# Tuning a minibinder against a YbhB/YbcL family protein

The target is a Raf kinase inhibitor-like protein of the YbhB/YbcL family.

Target sequence: MIIESPAFREGDVIPVKYTCDGEDMSPPLKWRDVPSNAKSIAIICEDPDAPLIKWIHWIIYNIPPEIGELNENIPKKEEIEGGIRQGKNSWNKFGYGGPCPPGKKPHRYYFRMYALDIKINVQQPLKKRNLLKLMEGHIIEEAELMGKYSRK

Starting 70-residue minibinder: QKLTPAERKMEREAKKILEAMEDVPDDELMEAAMGKAYPLYLQSIDEEIIQRFIKIFKKAYDEKIKKRKQ

Folding the sequences together gives this model.
Amino acid sequence: MIIESPAFREGDVIPVKYTCDGEDMSPPLKWRDVPSNAKSIAIICEDPDAPLIKWIHWIIYNIPPEIGELNENIPKKEEIEGGIRQGKNSWNKFGYGGPCPPGKKPHRYYFRMYALDIKINVQQPLKKRNLLKLMEGHIIEEAELMGKYSRK
Amino acid sequence: QKLTPAERKMEREAKKILEAMEDVPDDELMEAAMGKAYPLYLQSIDEEIIQRFIKIFKKAYDEKIKKRKQ
Repeated sequence: MIIESPAFREGDVIPVKYTCDGEDMSPPLKWRDVPSNAKSIAIICEDPDAPLIKWIHWIIYNIPPEIGELNENIPKKEEIEGGIRQGKNSWNKFGYGGPCPPGKKPHRYYFRMYALDIKINVQQPLKKRNLLKLMEGHIIEEAELMGKYSRK
Repeated sequence: QKLTPAERKMEREAKKILEAMEDVPDDELMEAAMGKAYPLYLQSIDEEIIQRFIKIFKKAYDEKIKKRKQ
């Protein structure tokens, strides 16, 4: 299983359009080779270089396994078309929050993709910890894409 | 340790954020409070402001957690 972006390559700088210095919209993502037994996909974007805690930029789950992409600028709300849902990021907001690293040091932003053998059927908003608990024992395969960003 | 006026403001804001979160569980409190603090101090490119705030915030956080333990 492989995840990529049309907007940046593995290890490249994330374009300003997808950051707090620009329009702060989610980047486009594409993937392939999803396991045939997958029932849903989840993606978590996180910054492990943030001070004190790992910063969660995006939680999106219940992505249909048959679609191979997410377009840019996913709406910042809990429920998306096609049964797709978003959790709360570290700002306590639904959807994507772009890179906004403290200071001028570059940070790494990991888009971690999970192929799951379940759909997640809960009513309450999810944070990363809740989603990880629900995924435990259900992850078929993982993939990741990393981009970097630094303020100027 | 003597705080400057700017650092005292940082401390007051950190404590205000933490006091507003009495119903947030201990294992979620750091992330929740940092989420509120981020637009105030952590979107800065000034390394000194960031380092001072992180130190002040961590101290206020540790004091809050200590108070929660009976």

The site is mostly loops. It includes a hydrophobic stretch, target P51, L52 and I53, along with W55, S90, W91, the segment from C100 to K105, and the arginines R129 and R151. The binder meets it with helix 2, helix 3 and the loop between them.

All structures and binding effects here are computed, not measured. Each mutant is compared with the template, the best design so far, which is initially the starting sequence.

1. D27->N, L42->A, I45->Y and I54->V together rank far lower than the template. In helix 2, neutral N27 trades the salt bridge to target R129 for a hydrogen bond from its own backbone. In the loop, Y45 only grazes target P102, whereas isoleucine rested against target K104 and R151. A42 stays peripheral and V54 keeps the old contacts, but binder E31 loses its hydrogen bond to target S90.

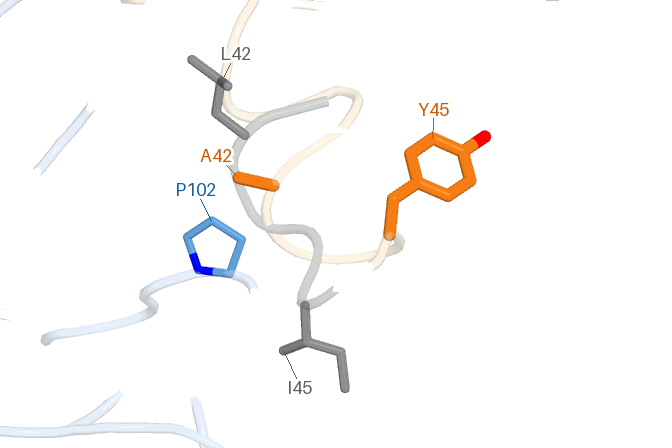
I45->Y and L42->A near target P102, with the template laid onto the new pose, old side chains gray, new ones orange and target residues blue. Here and below, any dashes link polar atoms that lie close in one sampled model; the discussion ignores those that don't recur across predictions.

2. With M30->I, Y38->D and K58->A, the binder is predicted to bind much more weakly. No reliable pose emerges, leaving only the old contacts to reason from. Binder Y38, in helix 2, lay against target W55, W91 and C100, and a small, charged aspartate is probably a poor replacement for that ring. Branching at 30 may also disturb packing on target L52 and I53.

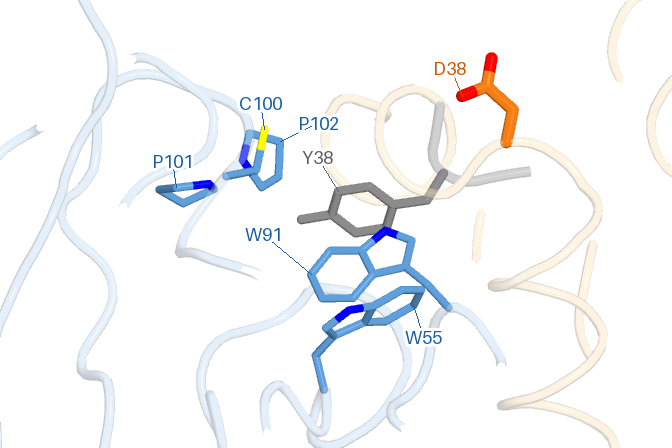
Y38->D with target W55, W91, C100 and P102.

3. The combination E28->V, I45->N and E47->D is strongly disfavored by the calculation. V28 gains packing on target R129, and D47, in helix 3, keeps the hydrogen bond to the backbone of target K104. Polar N45, however, only brushes target K104 and R151. Binder E31 also leaves target S90 and M34 leaves target W55, so the damage may extend along helix 2.

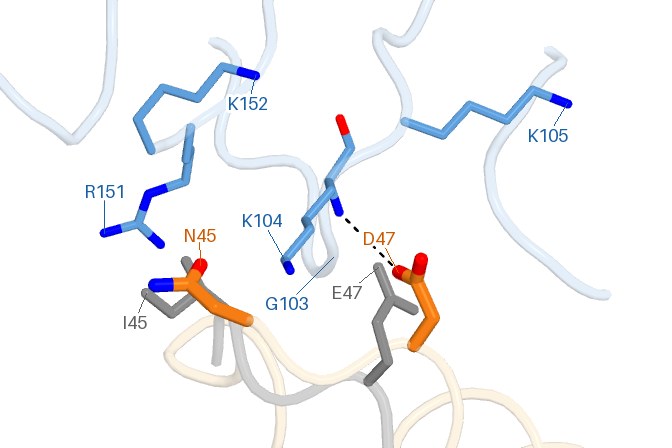
I45->N and E47->D with target G103, K104 and R151.

4. E31->N, L42->F and F57->L rank much worse. The shorter N31 still meets target I53 but no longer reaches S90. In helix 3, L57 hardly contacts target L52, which the phenylalanine ring covered. New packing between F42 and target P51 apparently does not compensate.

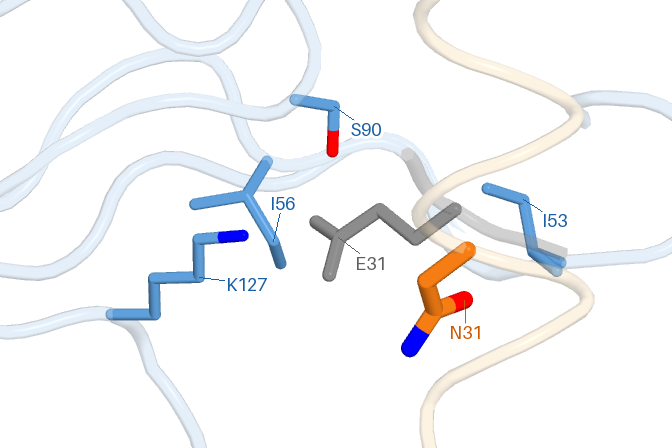
E31->N with target I53, I56 and S90.

5. Combining M30->A, E31->A and S44->Q is predicted to be highly deleterious. The binder shifts on the target. A30 still touches target L52 and I53, but A31 has no side chain able to hydrogen-bond with target S90. In the loop, Q44 loses the backbone-to-backbone hydrogen bond with target G103, and binder Y38 comes away from both target tryptophans.

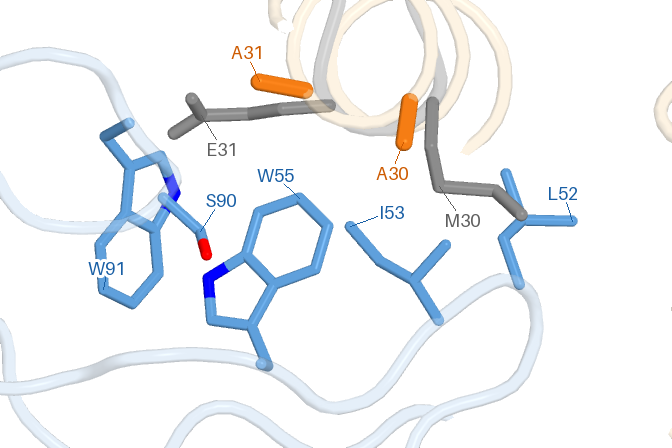
E31->A and M30->A with target L52, I53, W55 and S90, the template laid onto the new pose.

6. The mutant carrying E28->L, Y38->R, E47->R and K58->E ranks far lower. The calculation cannot place it with confidence. R38 would put a flexible, charged chain where a ring met target W55 and W91, and R47 would bring positive charge close to target K104. Either could hurt, though their effects cannot be separated.

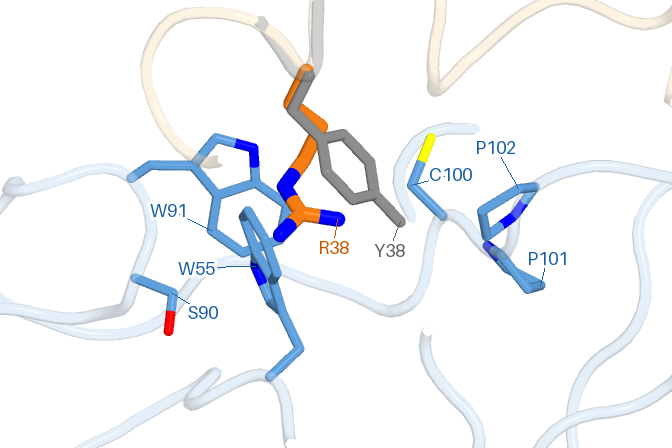
Y38->R with target W55, W91 and C100, the mutant laid onto the template's pose.

7. For E31->L, L42->F, S44->G and F57->Y, predicted binding is much weaker. The pose is again uncertain. Leucine cannot reproduce the hydrogen bond from binder E31 to target S90, glycine may loosen the loop that pairs with target G103, and Y57 adds a hydroxyl near hydrophobic target L52.

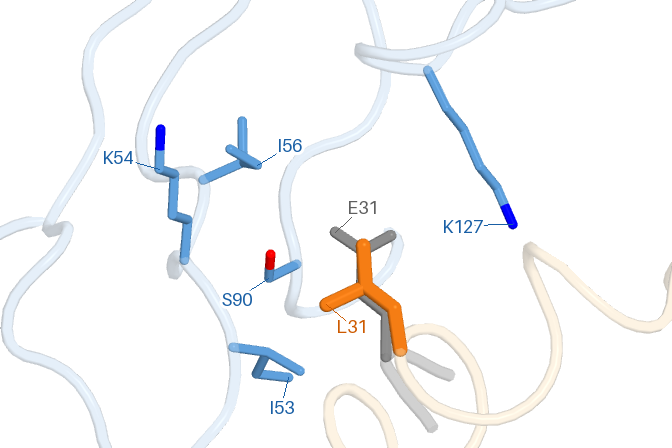
E31->L with target I53, I56 and S90.

8. E28->D, M34->G, I45->E and E47->D are heavily disfavored as a set. Binder M34, in the middle of helix 2, spanned target L52, I53 and W55. Glycine leaves them scarcely touched and tends to destabilize helices. E45 and D47 only skim target G103 and K104, and binder Y38 loses target W91 and C100. A new salt bridge from D28 to target R129 does not rescue the mutant.

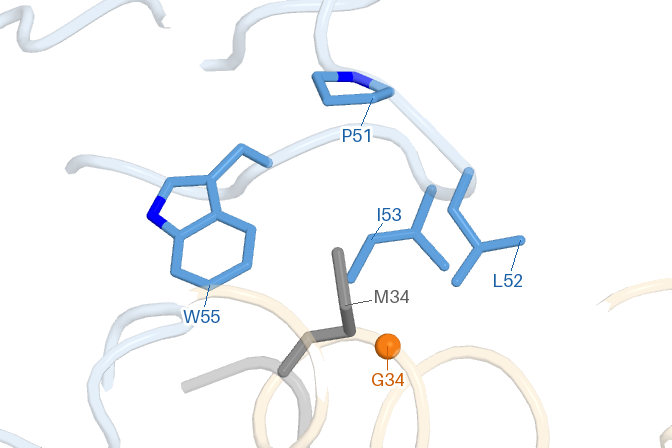
M34->G with target P51, L52, I53 and W55.

9. Together, Y38->W, I54->E and K58->I rank far worse. W38 keeps both target tryptophans and reaches P102, giving up the contacts with C100. In helix 3, I58 gains packing on target L52. E54 hydrogen-bonds to that residue's backbone, but sets a charge against hydrophobic target P51 and L52, a plausible cost. Binder M30 also loses target L52 and I53.

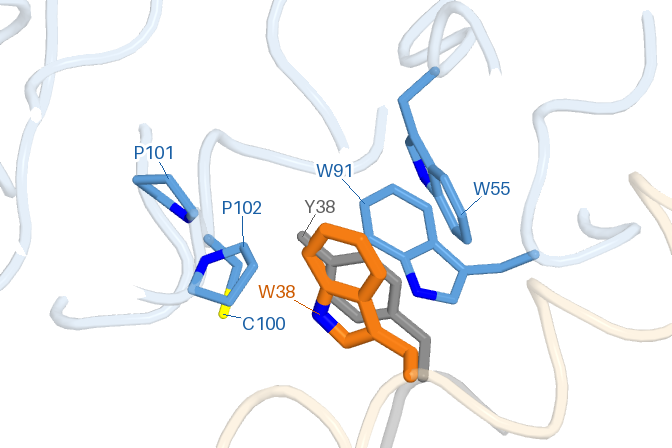
Y38->W with target W55, W91, C100 and P102.

10. The calculation strongly disfavors M34->I, I50->Y and F57->H. It finds no dependable pose. All three positions made nonpolar contacts: 34 with target L52, I53 and W55, 50 with target P102, and 57 with target L52. A branched isoleucine, a bulky tyrosine and a polar histidine may each fit those surfaces less well.

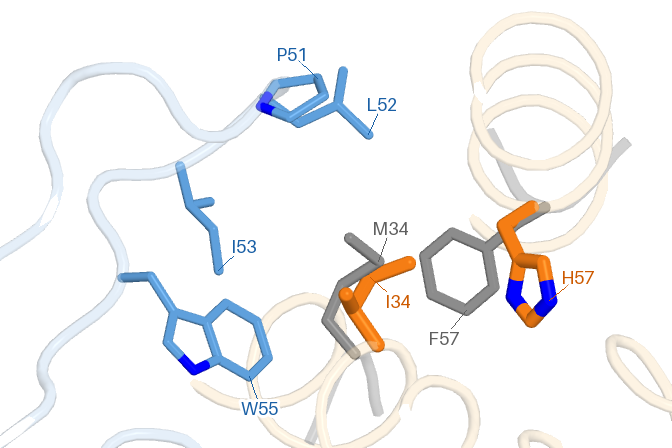
M34->I and F57->H with target P51, L52, I53 and W55.

11. D27->E, M34->Q, Y38->W and F57->L are predicted to weaken binding greatly. No trustworthy complex is modelled. Glutamine has roughly methionine's length but brings a polar amide to target L52, I53 and W55, while L57 removes the ring beside target L52. These could mask any benefit from the other substitutions.

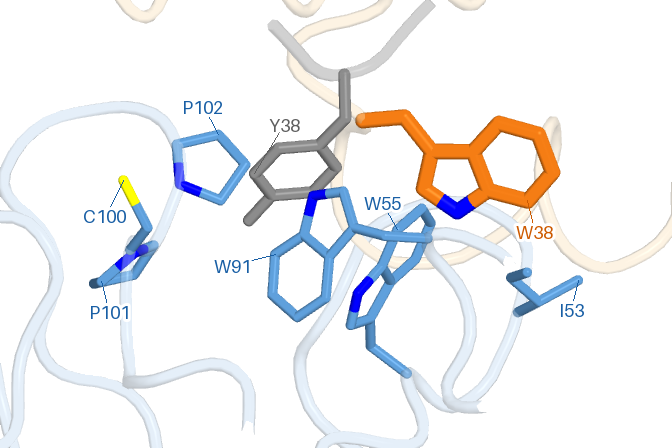
Y38->W with target W55, W91, C100 and P102, the mutant laid onto the template's pose.

12. With Y38->W, I45->T and E47->D, the binder is predicted to bind more tightly. W38 gives up tyrosine's packing and hydrogen bond with target C100, but its broader ring spans target W55, W91 and P102. T45 retains target R151, D47 keeps the hydrogen bond to target K104's backbone, and binder M34 gains target P51. W38 and D47 both appeared in lower-ranked mutants, so their value is hard to separate from their partners'. This mutant becomes the template, with all three substitutions.

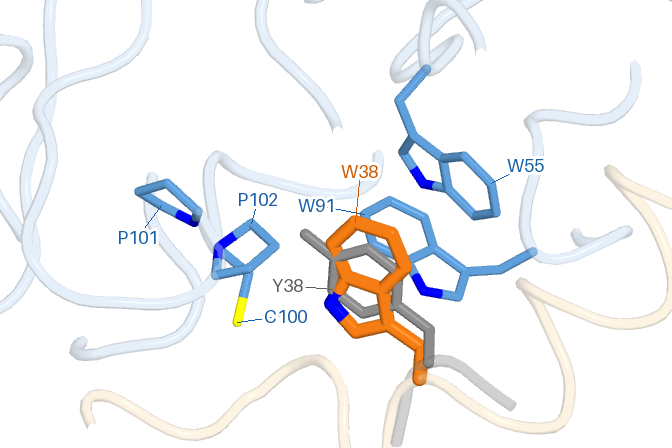
Y38->W with target W55, W91, C100 and P102.

13. E31->K, I50->F and I54->E rank far below the new template. The binder has no convincing placement. K31 reverses the charge of the residue that bonded to target S90, F50 may crowd target P102, and E54 again brings an acid to target P51 and L52.

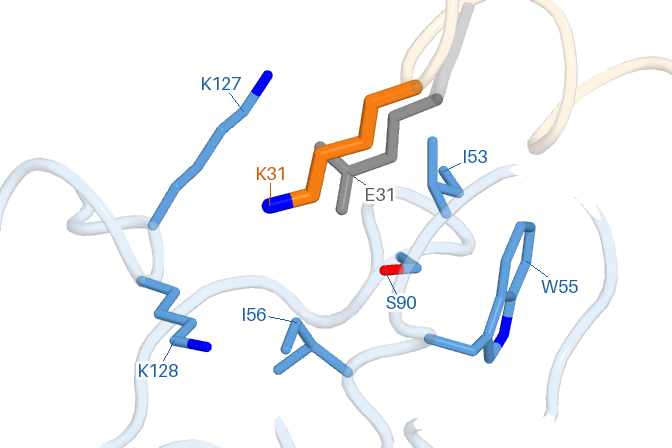
E31->K with target I53, W55, S90 and K127.

14. The set D27->E, G35->A, Q43->R and I50->V is predicted to be beneficial. E27 preserves the salt bridge to target R129, and V50 still meets target P102. In helix 2, the added methyl of A35 packs on target W55 and W91, which glycine hardly reached. At that helix's end, R43 lies against target C20 and C100 and hydrogen-bonds to C20's backbone. Its own backbone stays bonded to target R151, despite the nearby like charge. Binder W38 also gains target C100. Fuller packing may explain the gain, and all four substitutions join the template.

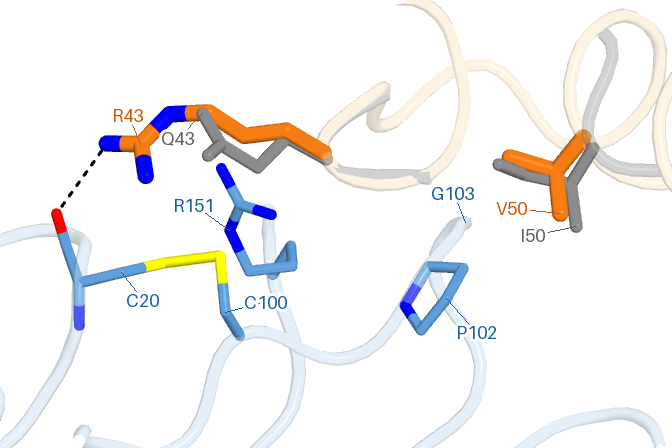
Q43->R and I50->V with target C20, C100, P102 and R151.

15. M30->I, E31->H, A35->L and T45->D rank much lower. No pose can be assigned confidently. Leucine may be too large for the space alanine filled against target W55 and W91. The mutant also alters the side chains that met target L52, I53 and S90, so the cause remains open.

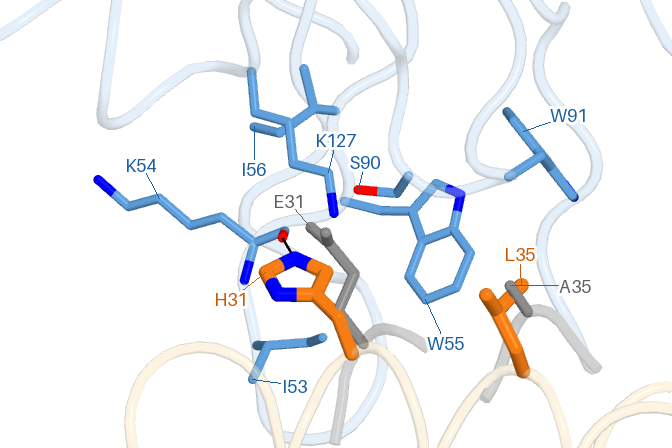
E31->H and A35->L with target I53, W55, S90 and W91.

16. E27->D, W38->F, T45->I and K66->A are predicted to bind more weakly. The smaller F38 keeps target W55, W91 and C100 but misses P102, and binder E31 loses target W55 and S90. These losses may account for the drop, since D27 still pairs with target R129, I45 still meets target R151, and position 66 in helix 3 has no lasting target contact either way. The template stands.

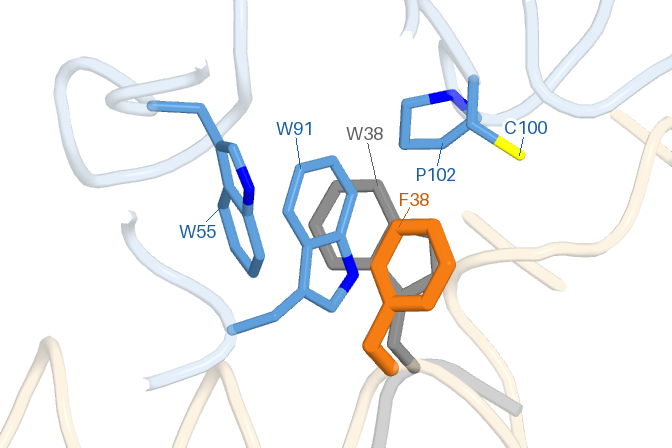
W38->F with target W55, W91, C100 and P102.

The best design overall is mutant 14. It ranks higher than the start, has a confidently predicted interface, and carries D27->E, G35->A, Y38->W, Q43->R, I45->T, E47->D and I50->V.

Final sequence: QKLTPAERKMEREAKKILEAMEDVPDEELMEAAMAKAWPLYLRSTDDEIVQRFIKIFKKAYDEKIKKRKQ

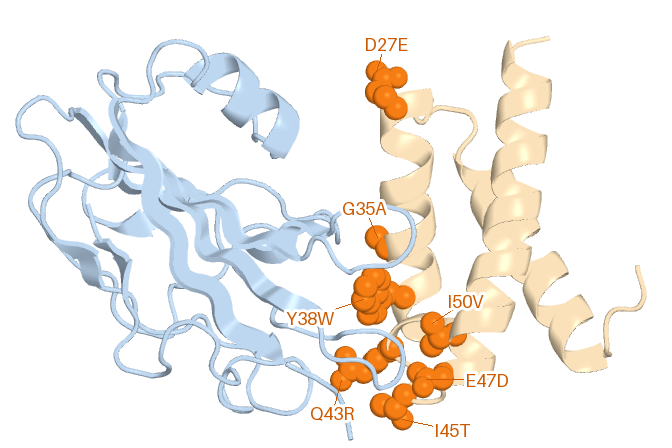
The final complex, with the target pale blue, the binder pale orange and side chains that differ from the start as orange spheres.

So what does this target want? Substitutions always came in groups, so single-position preferences are inferences. The predictions favor a hydrophobic face over target P51, L52 and I53, supplied by binder M30, M34, I54 and F57. Against target W55 and W91, they favor a small alanine at 35 and a large aromatic at 38, where tryptophan also reaches target P102 alongside a compact V50.

Around that core, they favor an acid at binder 27 for target R129, and glutamate at 31 for target S90. Every mutant that replaced E31 ranks far lower. At the turn between the helices, the favored arrangement has R43 against target C20 and C100, S44 paired with the backbone of G103, T45 on R151, and D47 bonded to the backbone of K104.

The calculations argue against charge at binder 38 or 54, replacing either methionine or F57, and bulky side chains at 35 or 50. New contacts at the edge do not appear to make up for disturbing this core.